The starting design is an antibody Fv, modelled against a DUF4367 domain-containing protein from a Candidatus Aenigmatarchaeota archaeon.

Target sequence: MYYRINKLCGREDYSVKFNGKIDSKIVNKILEVLKDFEVKSKSSDSIWLQKGDKRIFVFFYGEILFTNFTKDEVTSIVNSIVG

Starting design: VH: EVQLVESGGGLIQPGGSLRLSCAASGLTFIDPYQSWVRQAPGKGLEWVSVIEFDGRTDYADSVKGRFTISRDNSKNTLYLQMNSLRAEDTAVYYCARAPGSPWSWGQGTLVTVSS VL: DIQMTQSPSSLSASVGDRVTITCQASQDIGYNLNWYQQKPGKAPKLLIYDADFLQTGVPSRFSGSGSGTDFTFTISSLQPEDIATYYCQQLYSSRLTFGQGTRLEIK

In silico complex, binder last:
């Protein structure tokens, strides 16, 4: 699955956009990789993960938003999920 | 699927106020950004306002000080309070969600500001 | 604010023509750009996201390219149902500005 890591305007925010949907297999891998994050909310189309001031939104249509992460942290996490 | 339904538009005189609502139907969902976008008759799309997940808000210069965006996450509803309305505020108002998804748009609600 | 400048403002083309619309951002926005189609009386419809990812269900004659400040939207073979106004939008900043639009007509 092809994806891009996009810097957003503002400090330490990244949008990882996929050319396709994030299916249940990928969701399960995300939850395994980020098991130290609290699942604040889960719905049929999205998940909110939180650890301190670090926030991750997983949108099943094909996007992960990272708040208060460095690019290196985002790259490492995404490589662990897909890589 | 999530559907967005705008309401609260209508005909109002200059200086009046209206409150627009945007209800998302379907499942409760996380929305990092919620926006209002407007389109005057025969004109292009104009971003109006955004509310971010942490509650930060921002406004186009043309509406700043007159419009207030807010939300009620328990009702999955976005609001736009429009005060001191002017003729140039006449437009179809859309609620839209971005970034974080390929944008879903409502069908819009018409606000007409005329004497 | 990030200004988005579309060219041309309007154009006419024949069925089967290749149509190209450009969008220029006033600063580097990476790939954070969407293209929309809007028909009269309807809400905008997303065609292309992230500069060149085709939205599900959108015909393959639509495509996008570019990054940074210069972006191109292409219809490879114009169809009668493609009469619409097309908009680019930047998503780099939460102040989600649009291009002014390009009205496309069939000759």
């Amino acid at each position: 699955m092809y994806y891009r890591i996009n810097k957003l305007c503002g400090r330490e925010d990244y949008s990882v956009k996929f050319n396709g949907k994030i299916d249940s297999k990928i969701v399960n891998k995300i939850l395994e990789v980020l098991k130290d994050f609290e699942v604040k909310s889960k719905s049929s189309d999205s998940i909110w993960l939180q650890k301190g001031d670090k926030r991750i939104f997983v949108f099943f249509y094909g996007e992960i938003l990272f708040t208060n992460f460095t690019k290196d942290e985002v790259t490492s996490i995404v490589n662990s999920i897909v890589g | 699927e999530v559907q967005l339904v705008e309401s609260g538009g209508g005909l109002i005189q200059p200086g009046g106020s209206l409150r627009l609502s945007c209800a998302a139907s379907g499942l409760t969902f996380i929305d990092p950004y919620q926006s209002w976008v407007r389109q005057a008759p025969g004109k292009g799309l104009e971003w109006v306002s955004v509310i971010e997940f942490d509650g930060r808000t921002d406004y186009a210069d043309s509406v700043k000080g007159r419009f207030t965006i807010s939300r009620d996450n328990s009702k999955n509803t976005l609001y736009l309070q429009m005060n001191s309305l002017r003729a140039e505020d006449t437009a179809v108002y859309y609620c839209a969600r971005a970034p974080g998804s390929p944008w879903s748009w409502g069908q819009g609600t018409l606000v007409t500001v005329s004497s | 604010d990030i200004q988005m400048t579309q060219s041309p403002s309007s154009l006419s083309a024949s069925v089967g023509d290749r149509v190209t619309i450009t969008c220029q951002a006033s600063q580097d926005i990476g790939y954070n750009l969407n293209w929309y189609q809007q028909k009269p009386g309807k809400a905008p419809k997303l065609l292309i996201y992230d500069a060149d990812f085709l939205q599900t269900g959108v015909p393959s004659r639509f495509s996008g390219s570019g990054s940074g400040t210069d972006f191109t939207f292409t219809i490879s073979s114009l169809q009668p149902e493609d009469i619409a106004t097309y908009y680019c939008q930047q998503l780099y900043s939460s102040r989600l500005t649009f291009g002014q639009g390009t009205r496309l007509e069939i000759k």

Residues are numbered sequentially along each chain. H: and L: mark the binder's heavy and light chains, and unprefixed residues belong to the target. All structures and outcomes here are predictions, not laboratory measurements.

The heavy chain covers a hydrophobic stretch of target strands: H:I30 and H:F53 meet W48 and F57, while H:P32 lies over F57, F59 and L65. In light CDR2, L:D50 forms salt bridges with R4 and K17, L:D52 also pairs with R4, and L:F53 rests alongside. L:N32 and L:Y92 hydrogen-bond to the backbone at K7 and C9, respectively. Each variant is built from and compared with the template, the best design so far.

Q: What happens with H:S101F and L:S93L, in the two CDR3 loops?

A: The modelled interaction gets much weaker. H:S101 grazes Y61 and E63, whereas phenylalanine finds no stable partner. Leucine keeps serine's contact with C9. The added hydrophobic bulk seems to buy nothing, though neither substitution can be blamed alone.

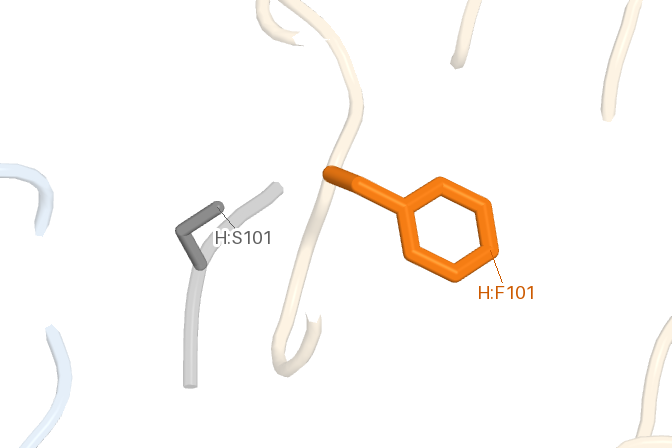
H:S101F is shown with the old side chain gray and the new one orange; target residues, blue in close-ups, are too distant to appear. The close-ups each come from a single predicted structure, whose polar contacts are dashed; only those that persist from model to model count as bonds in the text.

Q: How do the CDR1 substitutions H:T28K and L:N32G fare?

A: Together they weaken the modelled interaction. Lysine only brushes S43 and D45. Glycine gives up asparagine's contact with N6 and its hydrogen bond to the K7 backbone, a plausible source of the loss.

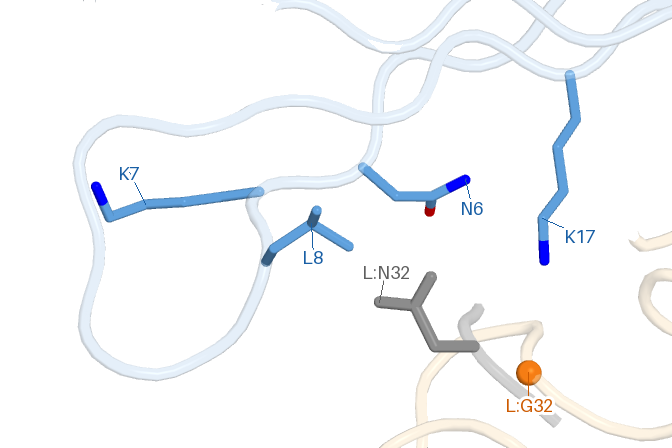
L:N32G is shown with N6, K7, L8 and K17.

Q: What about L:F53L in CDR2 with L:L91V in CDR3?

A: The modelled interaction is far weaker. The L:F53 ring spreads over Y2, R4, K17, F18 and N19, while leucine just grazes F18. L:91 is marginal to L8 either way, so the missing ring is the likelier cause.

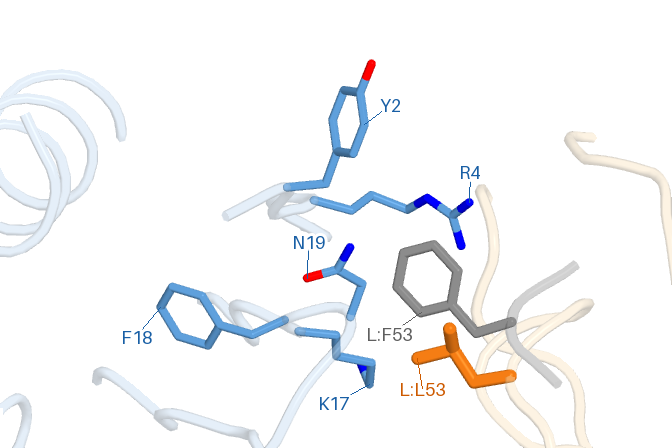
L:F53L is shown with Y2, R4, K17, F18 and N19.

Q: What does H:P32R do in CDR1?

A: It makes the modelled interaction weaker. Arginine keeps F59 and L65 and gains a salt bridge with E63, but loses F57. Compact, nonpolar proline apparently suits this patch better than a long, charged side chain.

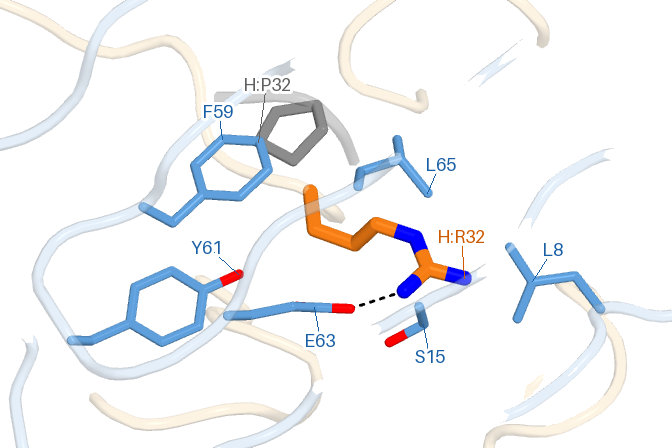
H:P32R is shown with F59, Y61, E63 and L65.

Q: What follows from H:P99Q and H:P102I in CDR3?

A: The modelled interaction gets stronger, and this variant becomes the template. Neither proline engages the target much. Now H:Q99 lies against F59 and hydrogen-bonds through its backbone to Y61, while H:I102 leans on Y61. Between them, H:S101 gains hydrogen bonds to K17 and E63. Removing the prolines may let the loop settle closer, but the credit is shared.

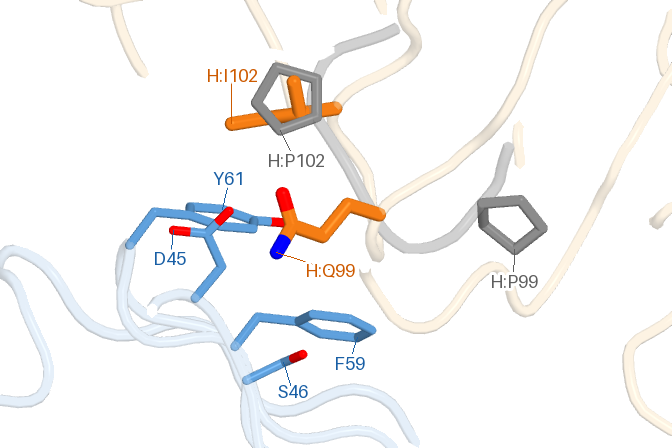
H:P99Q and H:P102I are shown with D45, S46, F59 and Y61.

Q: And H:I102L with L:Y92F, both in CDR3 loops?

A: This pair weakens the modelled interaction. Leucine still meets Y61, but H:S101 loses a hydrogen bond to E63. Phenylalanine retains the C9 backbone bond and loses K7. Either isoleucine's shape or tyrosine's hydroxyl could matter.

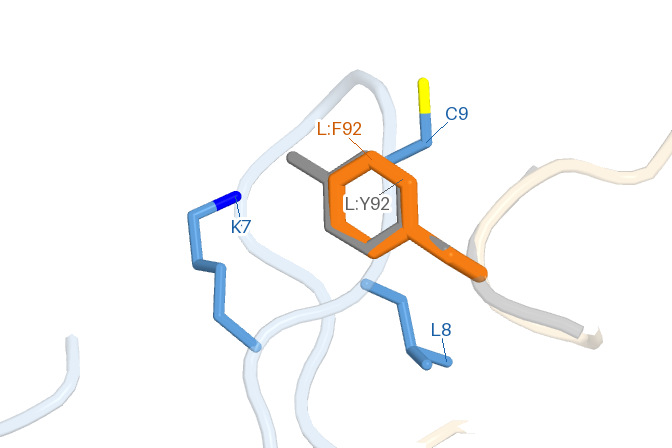
L:Y92F is shown with K7, L8 and C9.

Q: How does H:F53L in CDR2 compare?

A: The modelled interaction comes out weaker. Leucine holds W48 and F57 but no longer reaches R55. A flat ring probably fits better among these aromatic and arginine side chains.

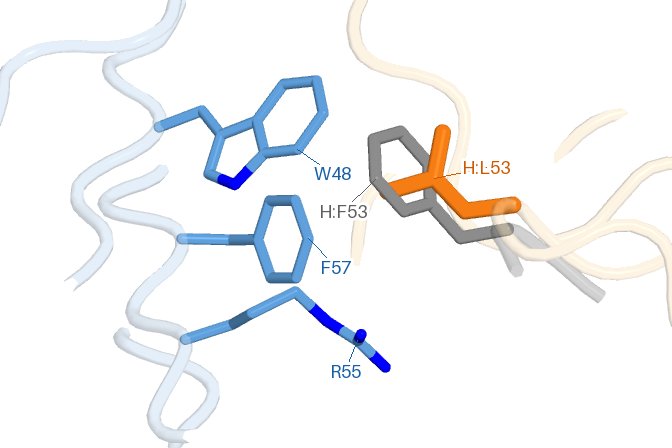
H:F53L is shown with W48, R55 and F57.

Q: What comes of H:F53E with L:Y31E, in light CDR1?

A: The modelled interaction weakens sharply. H:E53 forms a salt bridge with R55 but leaves W48. L:E31 keeps R4 and drops N6, and L:N32 loses its K7 bond. Charge pairing seems a poor trade for aromatic surface.

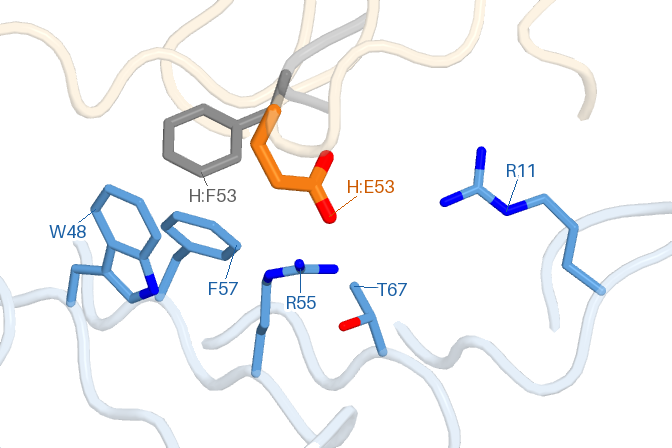
H:F53E is shown with W48, R55 and F57.

Q: What is the effect of H:Q99R?

A: The modelled interaction stays about level, and the template stands. Arginine preserves the F59 contact and the backbone bond to Y61, adding a salt bridge with D45. The cost of taking those charges out of water may cancel the gain.

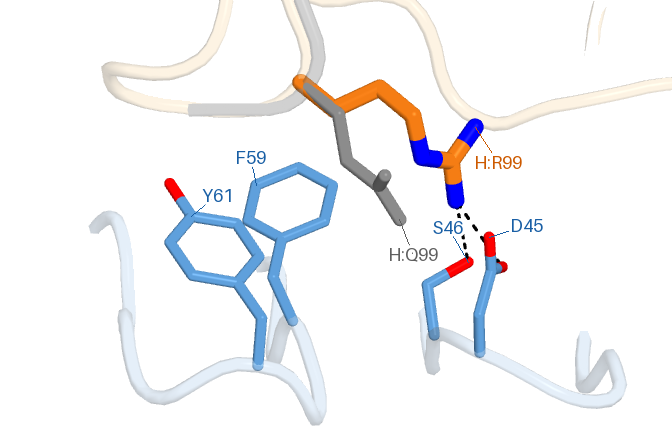
H:Q99R is shown with D45, F59 and Y61.

Q: What about H:I102A?

A: The modelled interaction becomes much weaker. Alanine still touches Y61, but H:Q99 loses F59 and H:S101 loses its K17 bond. This suggests that isoleucine's bulk both covers Y61 and positions the rest of CDR3.

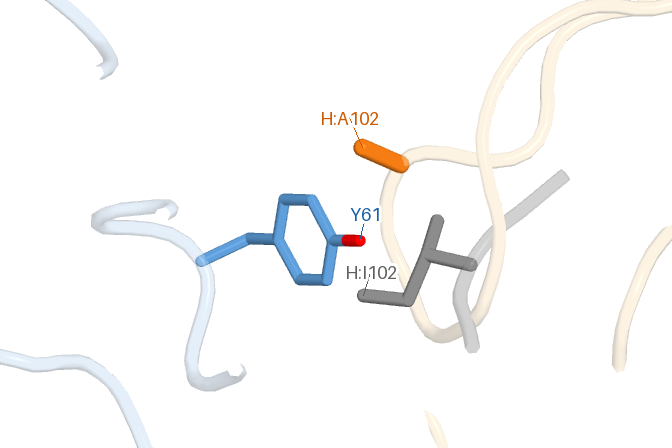
H:I102A is shown with Y61.

Q: How does L:Y92W fare?

A: A weaker modelled interaction results. Tryptophan keeps the C9 backbone bond and reaches G10, but gives up K7, and L:S93 loses C9. As with phenylalanine, a different ring seems to fit this loop less well than tyrosine.

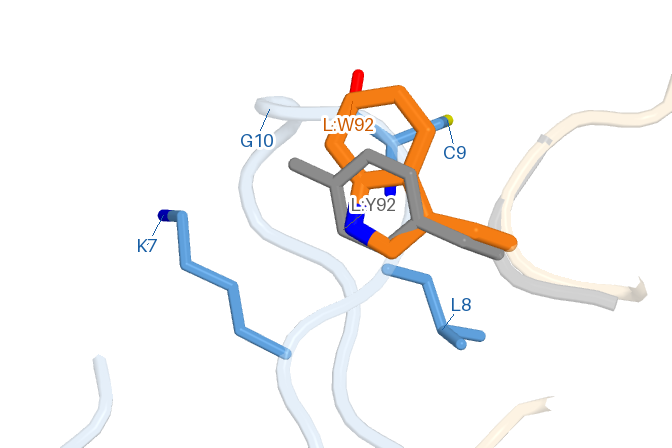
L:Y92W is shown with K7, L8, C9 and G10.

Q: What happens with L:N32F and L:D50N?

A: The modelled interaction is essentially unchanged, so neither is kept. Phenylalanine replaces the K7 hydrogen bond with contacts to N6, K7, L8 and S15. L:N50 hydrogen-bonds to R4 but cannot make aspartate's salt bridges. A gain may offset a loss, or both substitutions may be neutral.

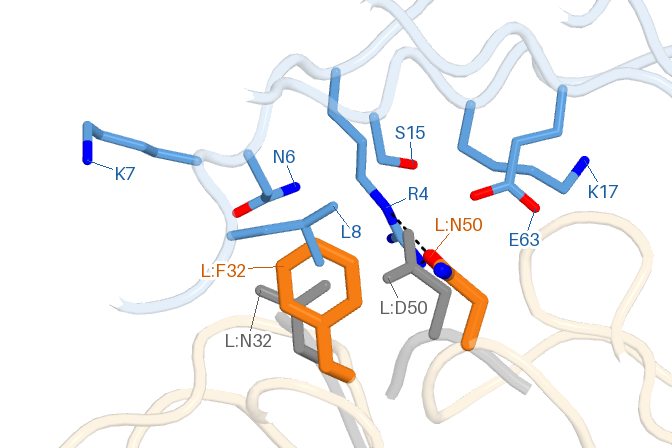
L:N32F and L:D50N are shown with R4, N6, K7, L8, S15 and K17.

Q: And L:Y31D together with L:F53Y?

A: They leave the modelled interaction weaker. Aspartate makes a salt bridge with R4 but loses N6. Tyrosine at L:53 meets R4 instead of K17 and F18. The new charge pair apparently fails to repay the lost contacts.

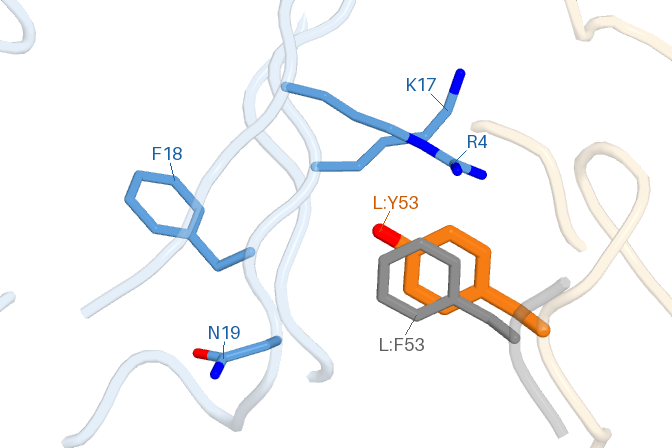
L:F53Y is shown with R4, K17, F18 and N19.

Q: What do H:S101T and H:I102E do?

A: The modelled interaction gets far weaker. Threonine loses serine's hydrogen bonds to K17, Y61 and E63, and glutamate has no lasting contact where isoleucine meets Y61. This part of CDR3 largely disengages, and either substitution could be responsible.

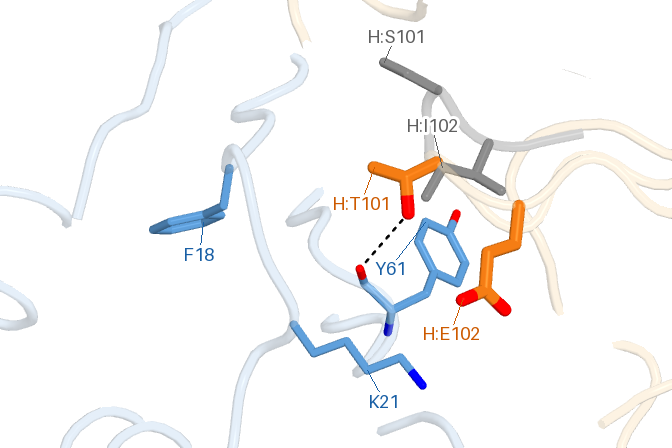
H:S101T and H:I102E are shown with F18, K21 and Y61.

Q: What follows from L:F53Q with L:Y92L?

A: The result is a much weaker modelled interaction. Glutamine leaves K17 and F18 and only skims R4. Leucine loses K7 and the C9 backbone bond. L:D50 also loses its R4 salt bridge, suggesting that one or both rings steady the light chain's pose.

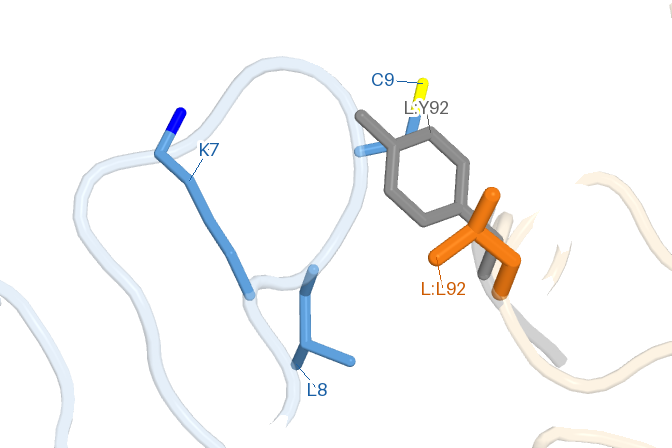
L:Y92L is shown with K7, L8 and C9.

Q: How does H:F53M compare?

A: Methionine weakens the modelled interaction. It touches W48, R55 and F57 just as phenylalanine does, so the contacts do not explain the drop. With leucine and glutamate, it hints that a rigid aromatic ring matters here.

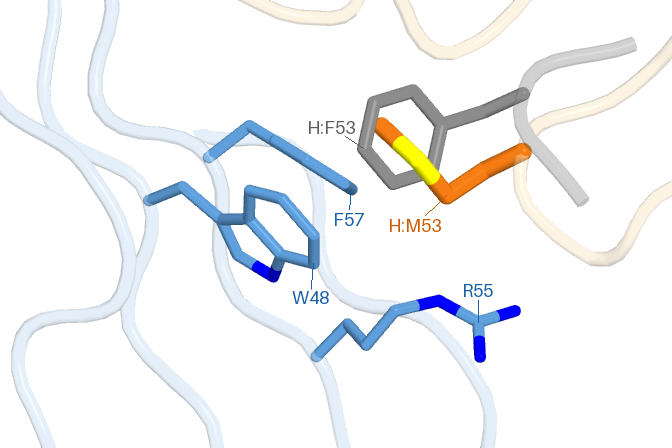
H:F53M is shown with W48, R55 and F57.

Q: What is the effect of L:N32S?

A: The modelled interaction strengthens, making this variant the template. Serine keeps the hydrogen bond to the K7 backbone with a shorter side chain, which glycine cannot do. Elsewhere, H:Y33 gains contacts with C9 and L65 and a hydrogen bond to D13, although L:Y92 leaves L8. The smaller residue may let the Fv seat itself better.

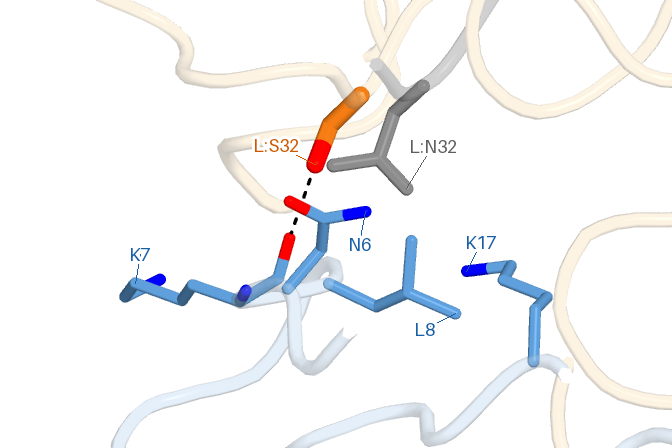
L:N32S is shown with N6, K7, L8 and K17.

Q: What about L:L91D and L:S94Y in CDR3?

A: The modelled interaction turns much weaker. L:91 keeps its backbone bond to C9, and tyrosine gains a hydrogen bond to R11, where serine only skirts C9 and G10. H:Y33 loses L65. These contacts hardly explain so large a drop; burying aspartate in place of leucine is one possibility.

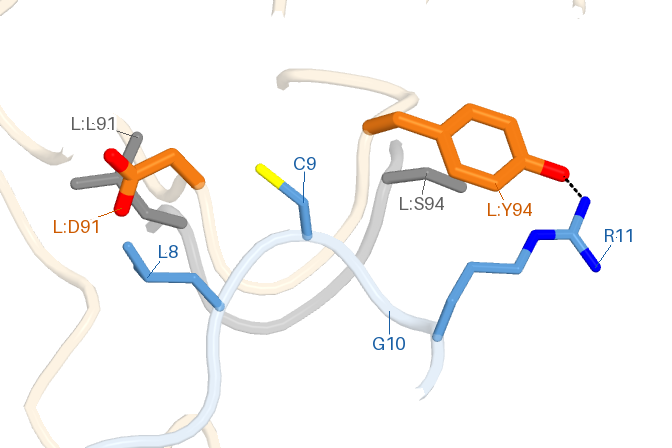
L:L91D and L:S94Y are shown with L8, C9, G10 and R11.

The best design overall carries H:P99Q, H:P102I and L:N32S. Its interface is confidently predicted, and its modelled interaction is much stronger than the starting design's.

Final design: VH: EVQLVESGGGLIQPGGSLRLSCAASGLTFIDPYQSWVRQAPGKGLEWVSVIEFDGRTDYADSVKGRFTISRDNSKNTLYLQMNSLRAEDTAVYYCARAQGSIWSWGQGTLVTVSS VL: DIQMTQSPSSLSASVGDRVTITCQASQDIGYSLNWYQQKPGKAPKLLIYDADFLQTGVPSRFSGSGSGTDFTFTISSLQPEDIATYYCQQLYSSRLTFGQGTRLEIK

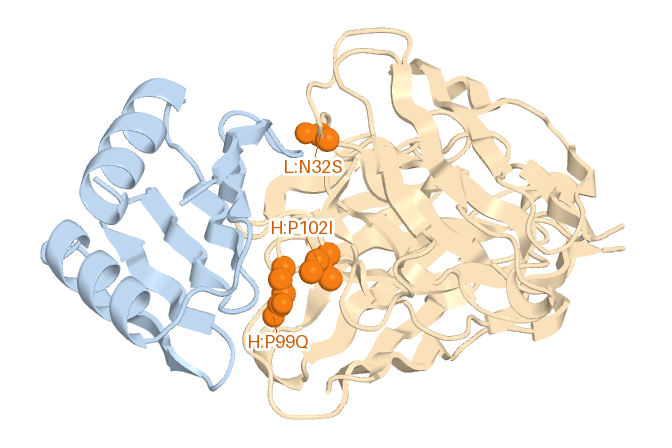
The final complex has the target in pale blue, the binder in pale orange and the changed side chains as orange spheres.

On the target's hydrophobic strands, the predictions favor phenylalanine at H:53 against W48, R55 and F57, and proline at H:32 over F57, F59 and L65. In heavy CDR3 they favor glutamine or arginine at H:99 beside F59, serine at H:101 bonding to K17 and E63, and hydrophobic isoleucine at H:102 against Y61.

In the light chain they favor a small hydrogen-bonding serine at L:32 and tyrosine at L:92, both beside K7. Tyrosine at L:31 and phenylalanine at L:53 are preferred around R4 and K17, though that evidence comes from paired substitutions. Aspartates at L:50 and L:52 complement this basic patch, but the L:50 charge is not shown to be essential.

The predictions argue against replacing these aromatic rings, even with similar ones, against shrinking H:102, and against trading a close nonpolar fit for a salt bridge.